# Recognizing a helical surface on a PARP-type domain

A protein surface that mixes hydrocarbon with polar groups poses two chemical problems at once. A partner must fit closely enough to displace water from the nonpolar side chains, and it must compensate any polar group that loses its water in the process. The target here, a PARP-type domain-containing protein from Lentisphaerota, presents such a surface.

The target sequence, which may be a single domain of the protein: MKKGKSPKTVQEKACAKPECTKAAPVCDKESNLKKLAKSGKVESFVKKNKGNWDHQSWLVFCSEISVGGYEPIDFDKVGLMLEEQKAKFLGQI

The starting design, a helical minibinder of 64 residues: SPSLEEIILKKIIDENERIGDEMERRGSKKARQFRQIVRNLKEATNIEVIKKIIAILDKILAAQ

Co-folded model of the target and the binder:
Amino acid sequence: MKKGKSPKTVQEKACAKPECTKAAPVCDKESNLKKLAKSGKVESFVKKNKGNWDHQSWLVFCSEISVGGYEPIDFDKVGLMLEEQKAKFLGQI
Amino acid sequence: SPSLEEIILKKIIDENERIGDEMERRGSKKARQFRQIVRNLKEATNIEVIKKIIAILDKILAAQ
Repeated sequence: MKKGKSPKTVQEKACAKPECTKAAPVCDKESNLKKLAKSGKVESFVKKNKGNWDHQSWLVFCSEISVGGYEPIDFDKVGLMLEEQKAKFLGQI
Repeated sequence: SPSLEEIILKKIIDENERIGDEMERRGSKKARQFRQIVRNLKEATNIEVIKKIIAILDKILAAQ
């Protein structure tokens, strides 16, 4: 005599969107970085400076985006975003 | 010895650092942003840039 027990559990998850369970500053930083990327401010800065800026212009830019509602943000990643946009700008000659 | 301009700038930086610390103790949502801008002020060497950053700090305080 064999007893087969095969409980069938159907579980449907309607939400496919992964979410950060930590409302940590890191999640806010990534959201603000994406917001900055979509704003066009990085592209405008690179174009205004013709792909070349000094540290002093960088300091003003960082201070302006902080007031503009992009805090908290990872400024190292902002710098990388500027360099990436510089490469695009110079490639378009 | 430091110039008068360097002494004045150091006093402005020190006062804004104190203000940033006080903002954090009070739980101001602007504290992190303020303190980052004070850090940027410490790296500024161009007088026009220094003026712009100070004006941004004042704008944050006025909006509180």

Every structure and binding outcome described here comes from computational prediction, and none has been measured. Each trial makes one mutation in the parent sequence, meaning the best binder up to that point, and is compared with it.

## The binder's loop and its flanking helices

With A44T, the predicted hold of the binder on the target loosens. The mutation puts a branched, hydroxyl-bearing side chain in the loop between the binder's second and third helices. Neither design can be placed reliably on the target, so contacts cannot explain the difference. Ala44 stays.

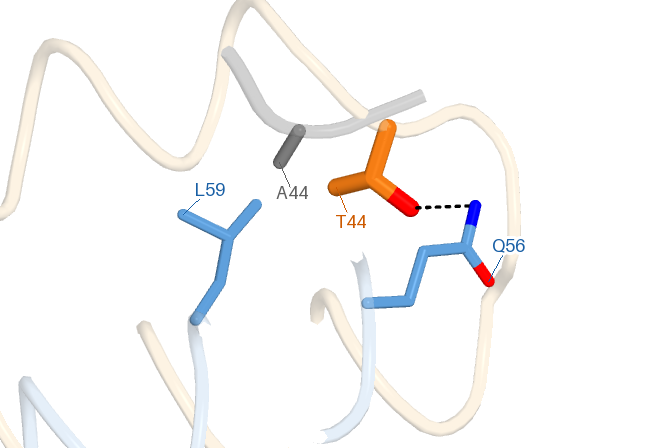
A44T near target Gln56 and Leu59, with the old side chain in gray, the new one in orange and target residues in blue. These views use one predicted model apiece and draw its polar contacts as dashes; the discussion ignores those that don't recur across predictions.

The I37Y variant is predicted to bind the target worse. In the binder's second helix, a compact aliphatic side chain gives way to a large phenolic one. The ring may be too bulky, but without a dependable model of either complex this is conjecture. Ile37 is kept.

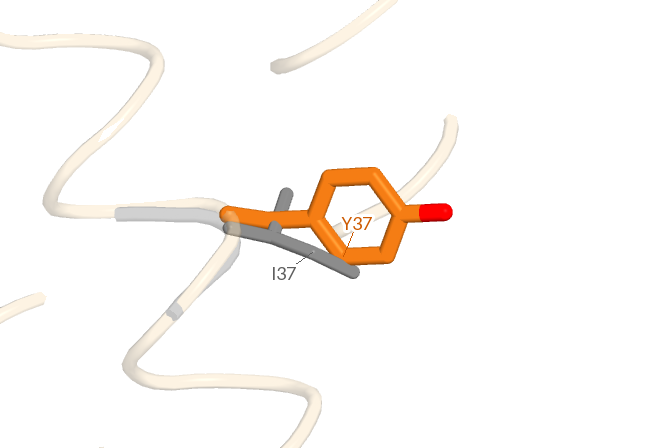
I37Y, with the old binder laid onto the new pose and no target residue close enough to be drawn.

Here K52A lowers computed binding. Alanine removes both the charge and most of the hydrocarbon of Lys52, in the binder's third helix. The docking is uncertain before and after, so the loss cannot be traced to a particular contact, and the lysine remains.

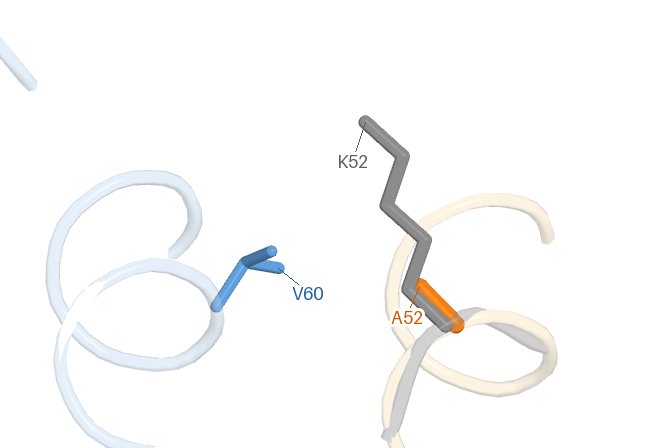
K52A beside target Val60, with the old binder laid onto the new pose.

In the event of N46S, affinity for the target is expected to stay put. Asparagine and serine are both small, polar and common in turns, which may make them interchangeable in the binder's loop. Neither gives a well-defined complex, and the starting design remains the parent sequence.

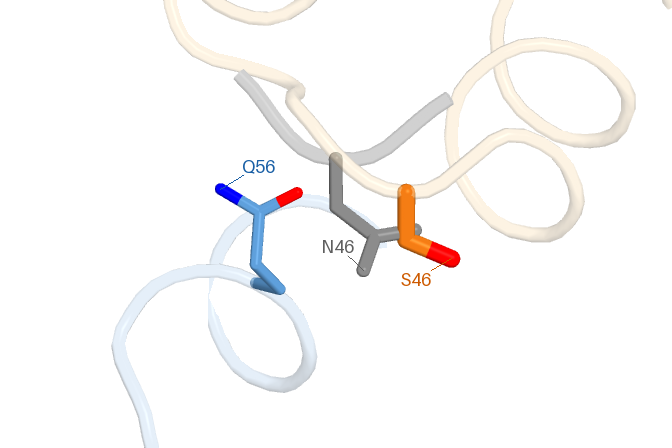
N46S shown with target Gln56.

In terms of predicted binding, V49T makes the binder superior to the parent sequence. With Val49 in its third helix the binder has no settled position on the target, whereas Thr49 rests against target Gln56 and Val60 in a defined complex. Threonine has nearly the shape of valine, with a hydroxyl in place of a methyl group, and that mixed character plausibly suits a spot between an amide and a hydrocarbon. V49T is carried forward.

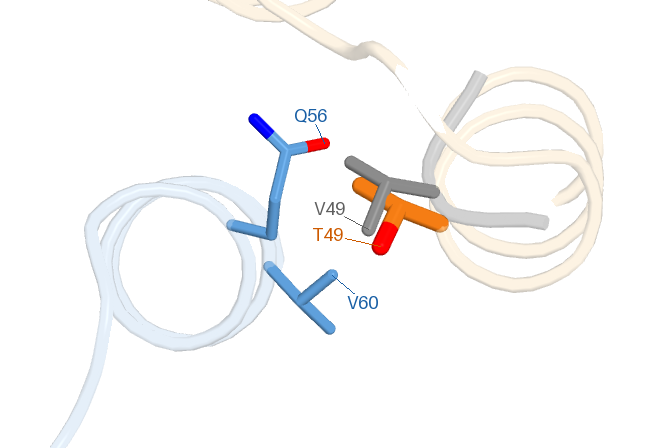
V49T shown with target Gln56 and Val60.

As modelled, T49M is a large loss for binding. The packing of binder Thr49 against target Gln56 and Val60 gives way to an uncertain docking. Methionine is longer and has no hydroxyl, so it may hold the helices apart while offering little to the polar neighbor. Thr49 stays.

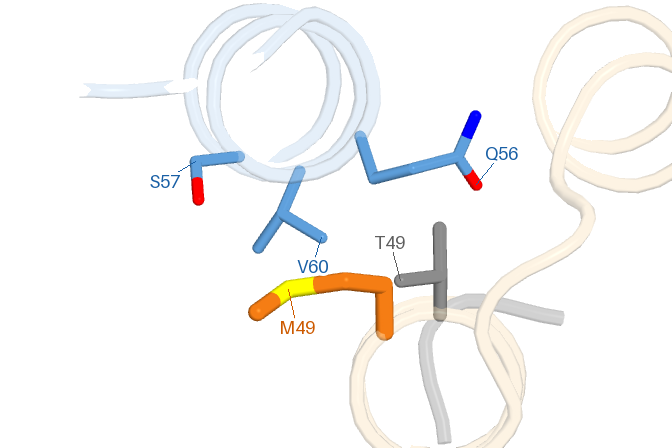
T49M shown with target Gln56, Ser57 and Val60.

With A44G, the computed hold on the target is essentially unchanged. Alanine and glycine at this binder loop position both merely graze target Gln56 and Leu59, suggesting that the methyl group contributes little. Binder Glu43 stops packing against target His55, at no evident cost. The mutation is not adopted.

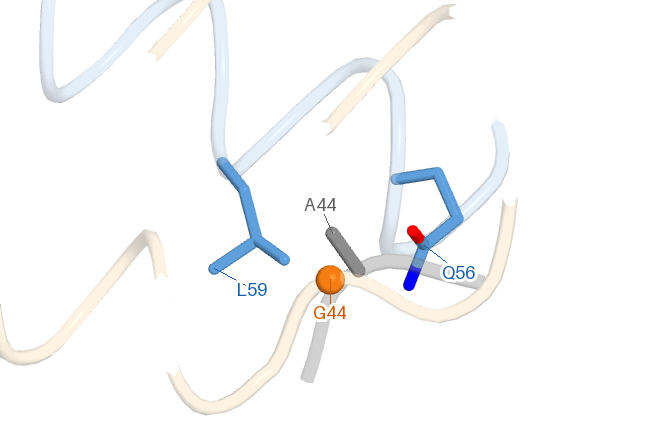
A44G shown with target Gln56 and Leu59.

## Along the target helix, from Val67 to His55

The I56K variant is predicted to bind the target far worse. Ile56, in the binder's third helix, lies against target Ser63, Glu64 and Val67, and with lysine there the complex is no longer well defined. A salt bridge to Glu64 might seem attractive, but the result suggests that branched hydrocarbon packing matters more, and that a charge is costly to bury here. Ile56 is retained.

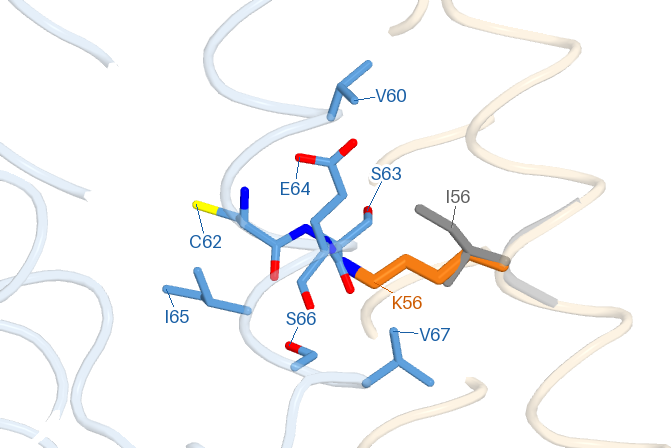
I56K laid onto the earlier design's pose, among target residues including Val60, Ser63, Glu64 and Val67.

Here E43T sharply lowers predicted binding. Glu43, at the end of the binder's second helix, hydrogen-bonds to target His55 and packs against His55 and Leu59, while its backbone bonds to target Gln56. The threonine variant has no reliable placement. Its short side chain probably cannot span the same distance, and its branching may disfavor the helix. Glu43 stays.

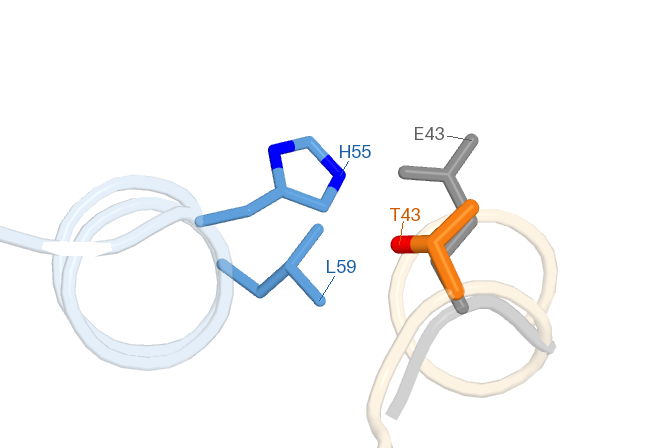
E43T laid onto the earlier design's pose, with target His55 and Leu59.

In the event of E43N, affinity for the target is expected to decrease steeply. The contacts of binder Glu43 with target His55, Gln56 and Leu59 again give way to an ill-defined complex. Asparagine can form hydrogen bonds but is neutral and a methylene shorter, so polarity without reach or charge appears insufficient. The parent sequence stands.

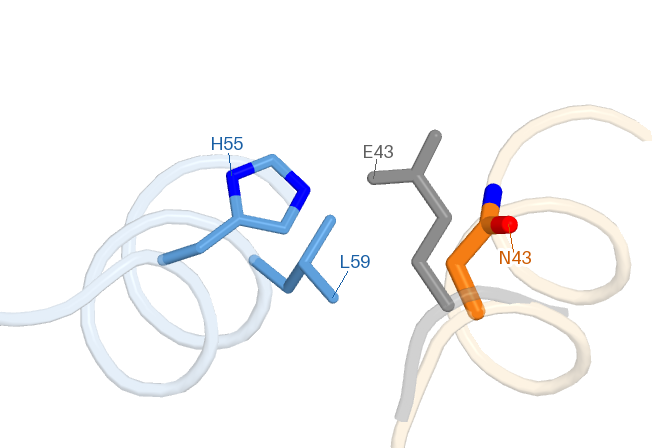
E43N shown with target His55 and Leu59.

In terms of modelled binding, E43L makes the binder inferior to the parent sequence. Binder Leu43 preserves the packing on target Leu59 and the backbone bond to Gln56, but no longer engages His55. Binder Gln33 also parts from target Glu71. The penalty is milder than for threonine or asparagine, which suggests that glutamate does two jobs, packing and hydrogen bonding, and that leucine can take over part of the first. Glu43 is kept.

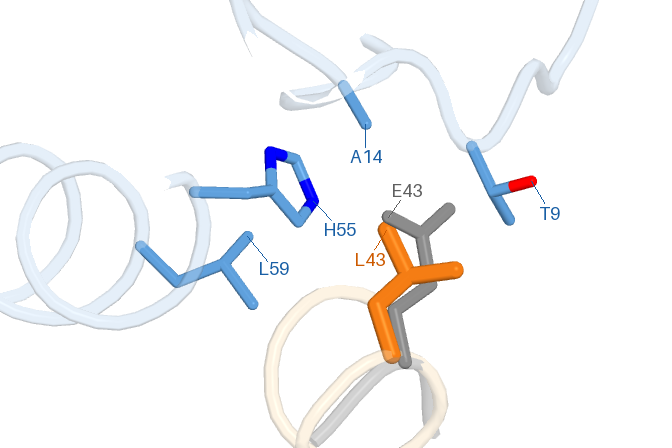
E43L with target Thr9, Ala14, His55 and Leu59, the old binder laid onto the new pose.

## The binder's second and third helices

On the evidence of the predictions, Q36Y is a large gain for binding. Gln36, in the binder's second helix, only brushes target Phe75, while Tyr36 packs against both Phe75 and Cys62. A flat, rigid ring probably complements these aromatic and sulfur-containing side chains better than a flexible amide does. The gain comes even though binder Gln33 loses its packing on target Ser66 and Glu71, and binder Glu43 its packing on target His55. Q36Y joins V49T in the parent sequence.

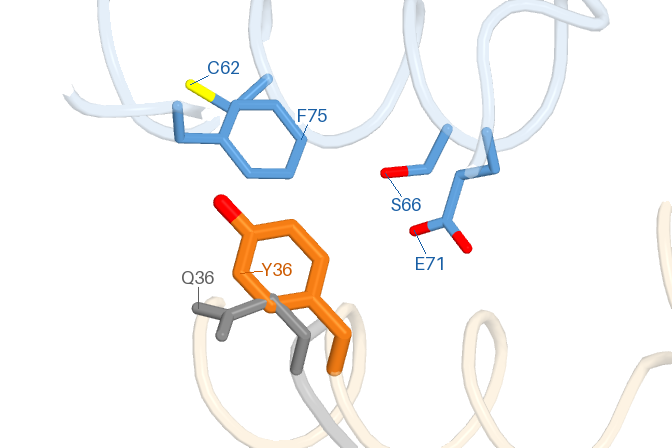
Q36Y shown with target Cys62, Ser66, Glu71 and Phe75.

With T49W, the predicted hold on the target loosens greatly. Binder Thr49 sits against target Gln56 in the parent sequence, but the tryptophan variant cannot be docked with any certainty. As with methionine, the likely difficulty is a large side chain where the two proteins approach closely. Threonine is retained.

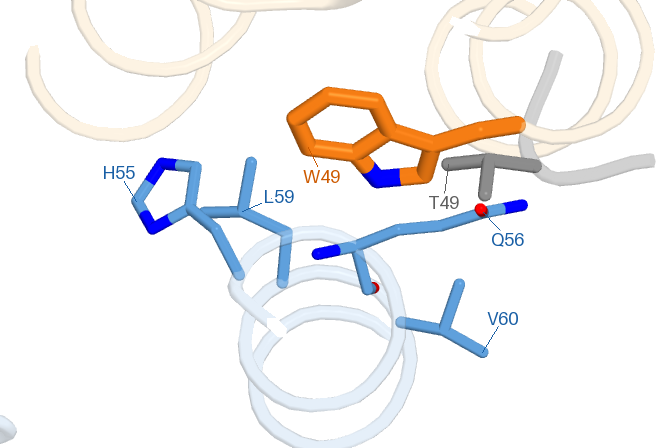
T49W shown with target His55, Gln56, Leu59 and Val60.

The L41A variant is computed to bind the target better. Neither leucine nor alanine at this position in the binder's second helix makes lasting contact with the target, so the effect appears indirect. Binder Gln33 gains a hydrogen bond to the backbone of target Ser66, and binder Glu43 packs on target His55 again. A backbone hydrogen bond to target Gln56 passes from binder Glu43 to Asn46. The small, helix-favoring alanine may let the helix and loop settle differently. L41A is carried forward.

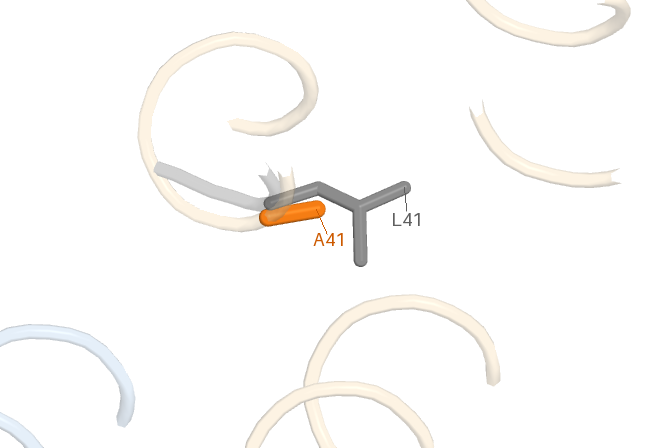
L41A, with no target residue near enough to be drawn.

Here K52V keeps predicted binding steady. Both side chains reach from the binder's third helix to lie against target Val60. Together with the loss for alanine, though that occurs in a different parent sequence, this suggests that hydrocarbon bulk matters more than charge at position 52. With no advantage to valine, Lys52 stays.

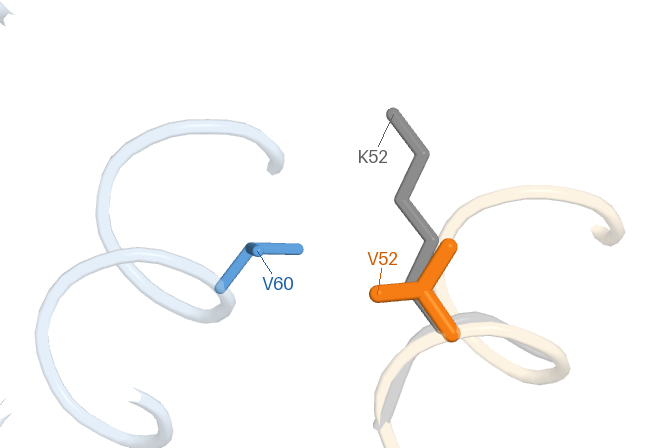
K52V shown with target Val60.

In the event of T49Q, affinity for the target is expected to fall substantially. Binder Thr49 packs against target Gln56, whereas glutamine leaves the arrangement of the complex in doubt. A polar group alone is apparently not enough. Glutamine, methionine and tryptophan differ in chemistry but all extend farther than threonine, which points to a limit on size. The mutation is dropped.

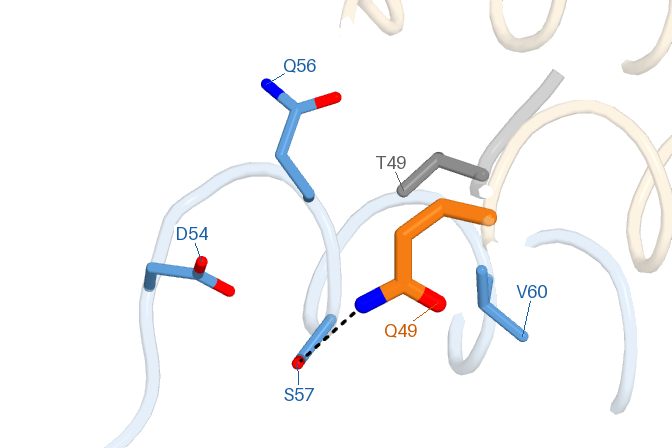
T49Q shown with target Asp54, Gln56, Ser57 and Val60.

## The surface around target Ser66

In terms of predicted binding, Y36W makes the binder far inferior to the parent sequence. Binder Trp36 touches the same target residues as Tyr36, namely Cys62, Ser66 and Phe75, so its own contacts do not explain the loss. Elsewhere, binder Gln33 gains a hydrogen bond to target Ser66, but binder Ile37 and Ile53 lose their packing on target Ser66 and Leu59, respectively. The larger ring may shift the binder enough to disturb both helices. Tyr36 remains.

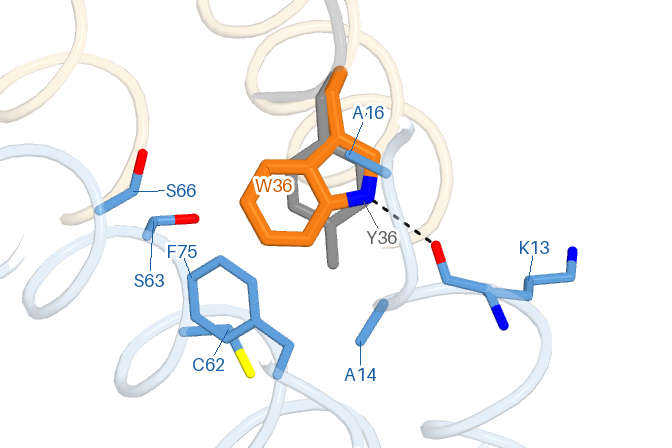
Y36W among target residues including Cys62, Ser63, Ser66 and Phe75, with the old binder laid onto the new pose.

By the computed comparison, I37A is a large loss for binding. Binder Ile37 covers target Ser63 and Ser66, while alanine scarcely reaches Ser63. The backbone bond from binder Asn46 to target Gln56 also disappears, and a new salt bridge between binder Arg32 and target Glu71 does not compensate. Since tyrosine also fares worse in the starting design, a medium-sized aliphatic group seems to fit best over these small serines. Ile37 is kept.

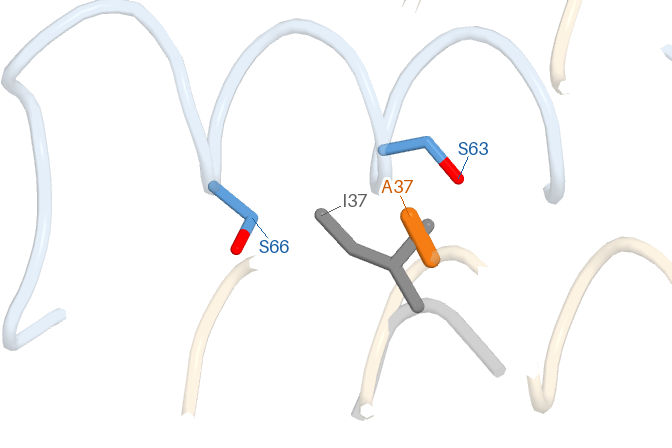
I37A shown with target Ser63 and Ser66.

## The interface as a whole

The best design in the series is Q36Y+L41A+V49T. It is predicted to bind far better than the starting design, and its interface is modelled with confidence.

Its sequence: SPSLEEIILKKIIDENERIGDEMERRGSKKARQFRYIVRNAKEATNIETIKKIIAILDKILAAQ

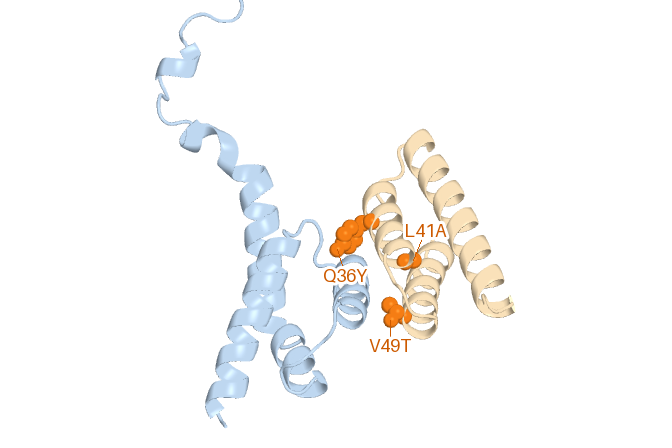
The whole final complex, with the target in pale blue, the binder in pale orange and the side chains that differ from the start as orange spheres.

The predictions favor a binder that lays two helices and their connecting loop along the target from His55 to Val67. On the binder's second helix, they favor tyrosine at position 36 against target Cys62, Ser66 and Phe75, and isoleucine at 37 over target Ser63 and Ser66. Glutamate at 43 supplies both the reach to pack on target Leu59 and a hydrogen bond to target His55.

On the binder's third helix, the preference is for small, polar threonine at 49 beside target Gln56. Position 52 appears to need enough hydrocarbon to meet target Val60, which lysine or valine can provide, and position 56 is best served by isoleucine against target Ser63, Glu64 and Val67. Away from the contact surface, alanine is favored over leucine at binder position 41.

Other binder residues complete the modelled interface, although no trial tests them. Gln33, Asn40 and Thr45 hydrogen-bond to target Ser66, Ser63 and Gln56, respectively. Binder Ile53 covers target Leu59 and Val60, and binder Ile60 meets target Val67.

The binder's loop tolerates glycine at 44 and, in the starting design, serine at 46, but threonine at 44 is disfavored in that design. The predictions also argue against valine or long side chains at 49, lysine at 56, alanine at 52, and either alanine or tyrosine at 37. At 43, short polar residues cost the most and leucine less, while at 36 both glutamine and tryptophan fall well short of tyrosine. Across this site, the size and shape of a side chain appear to matter as much as its chemical class.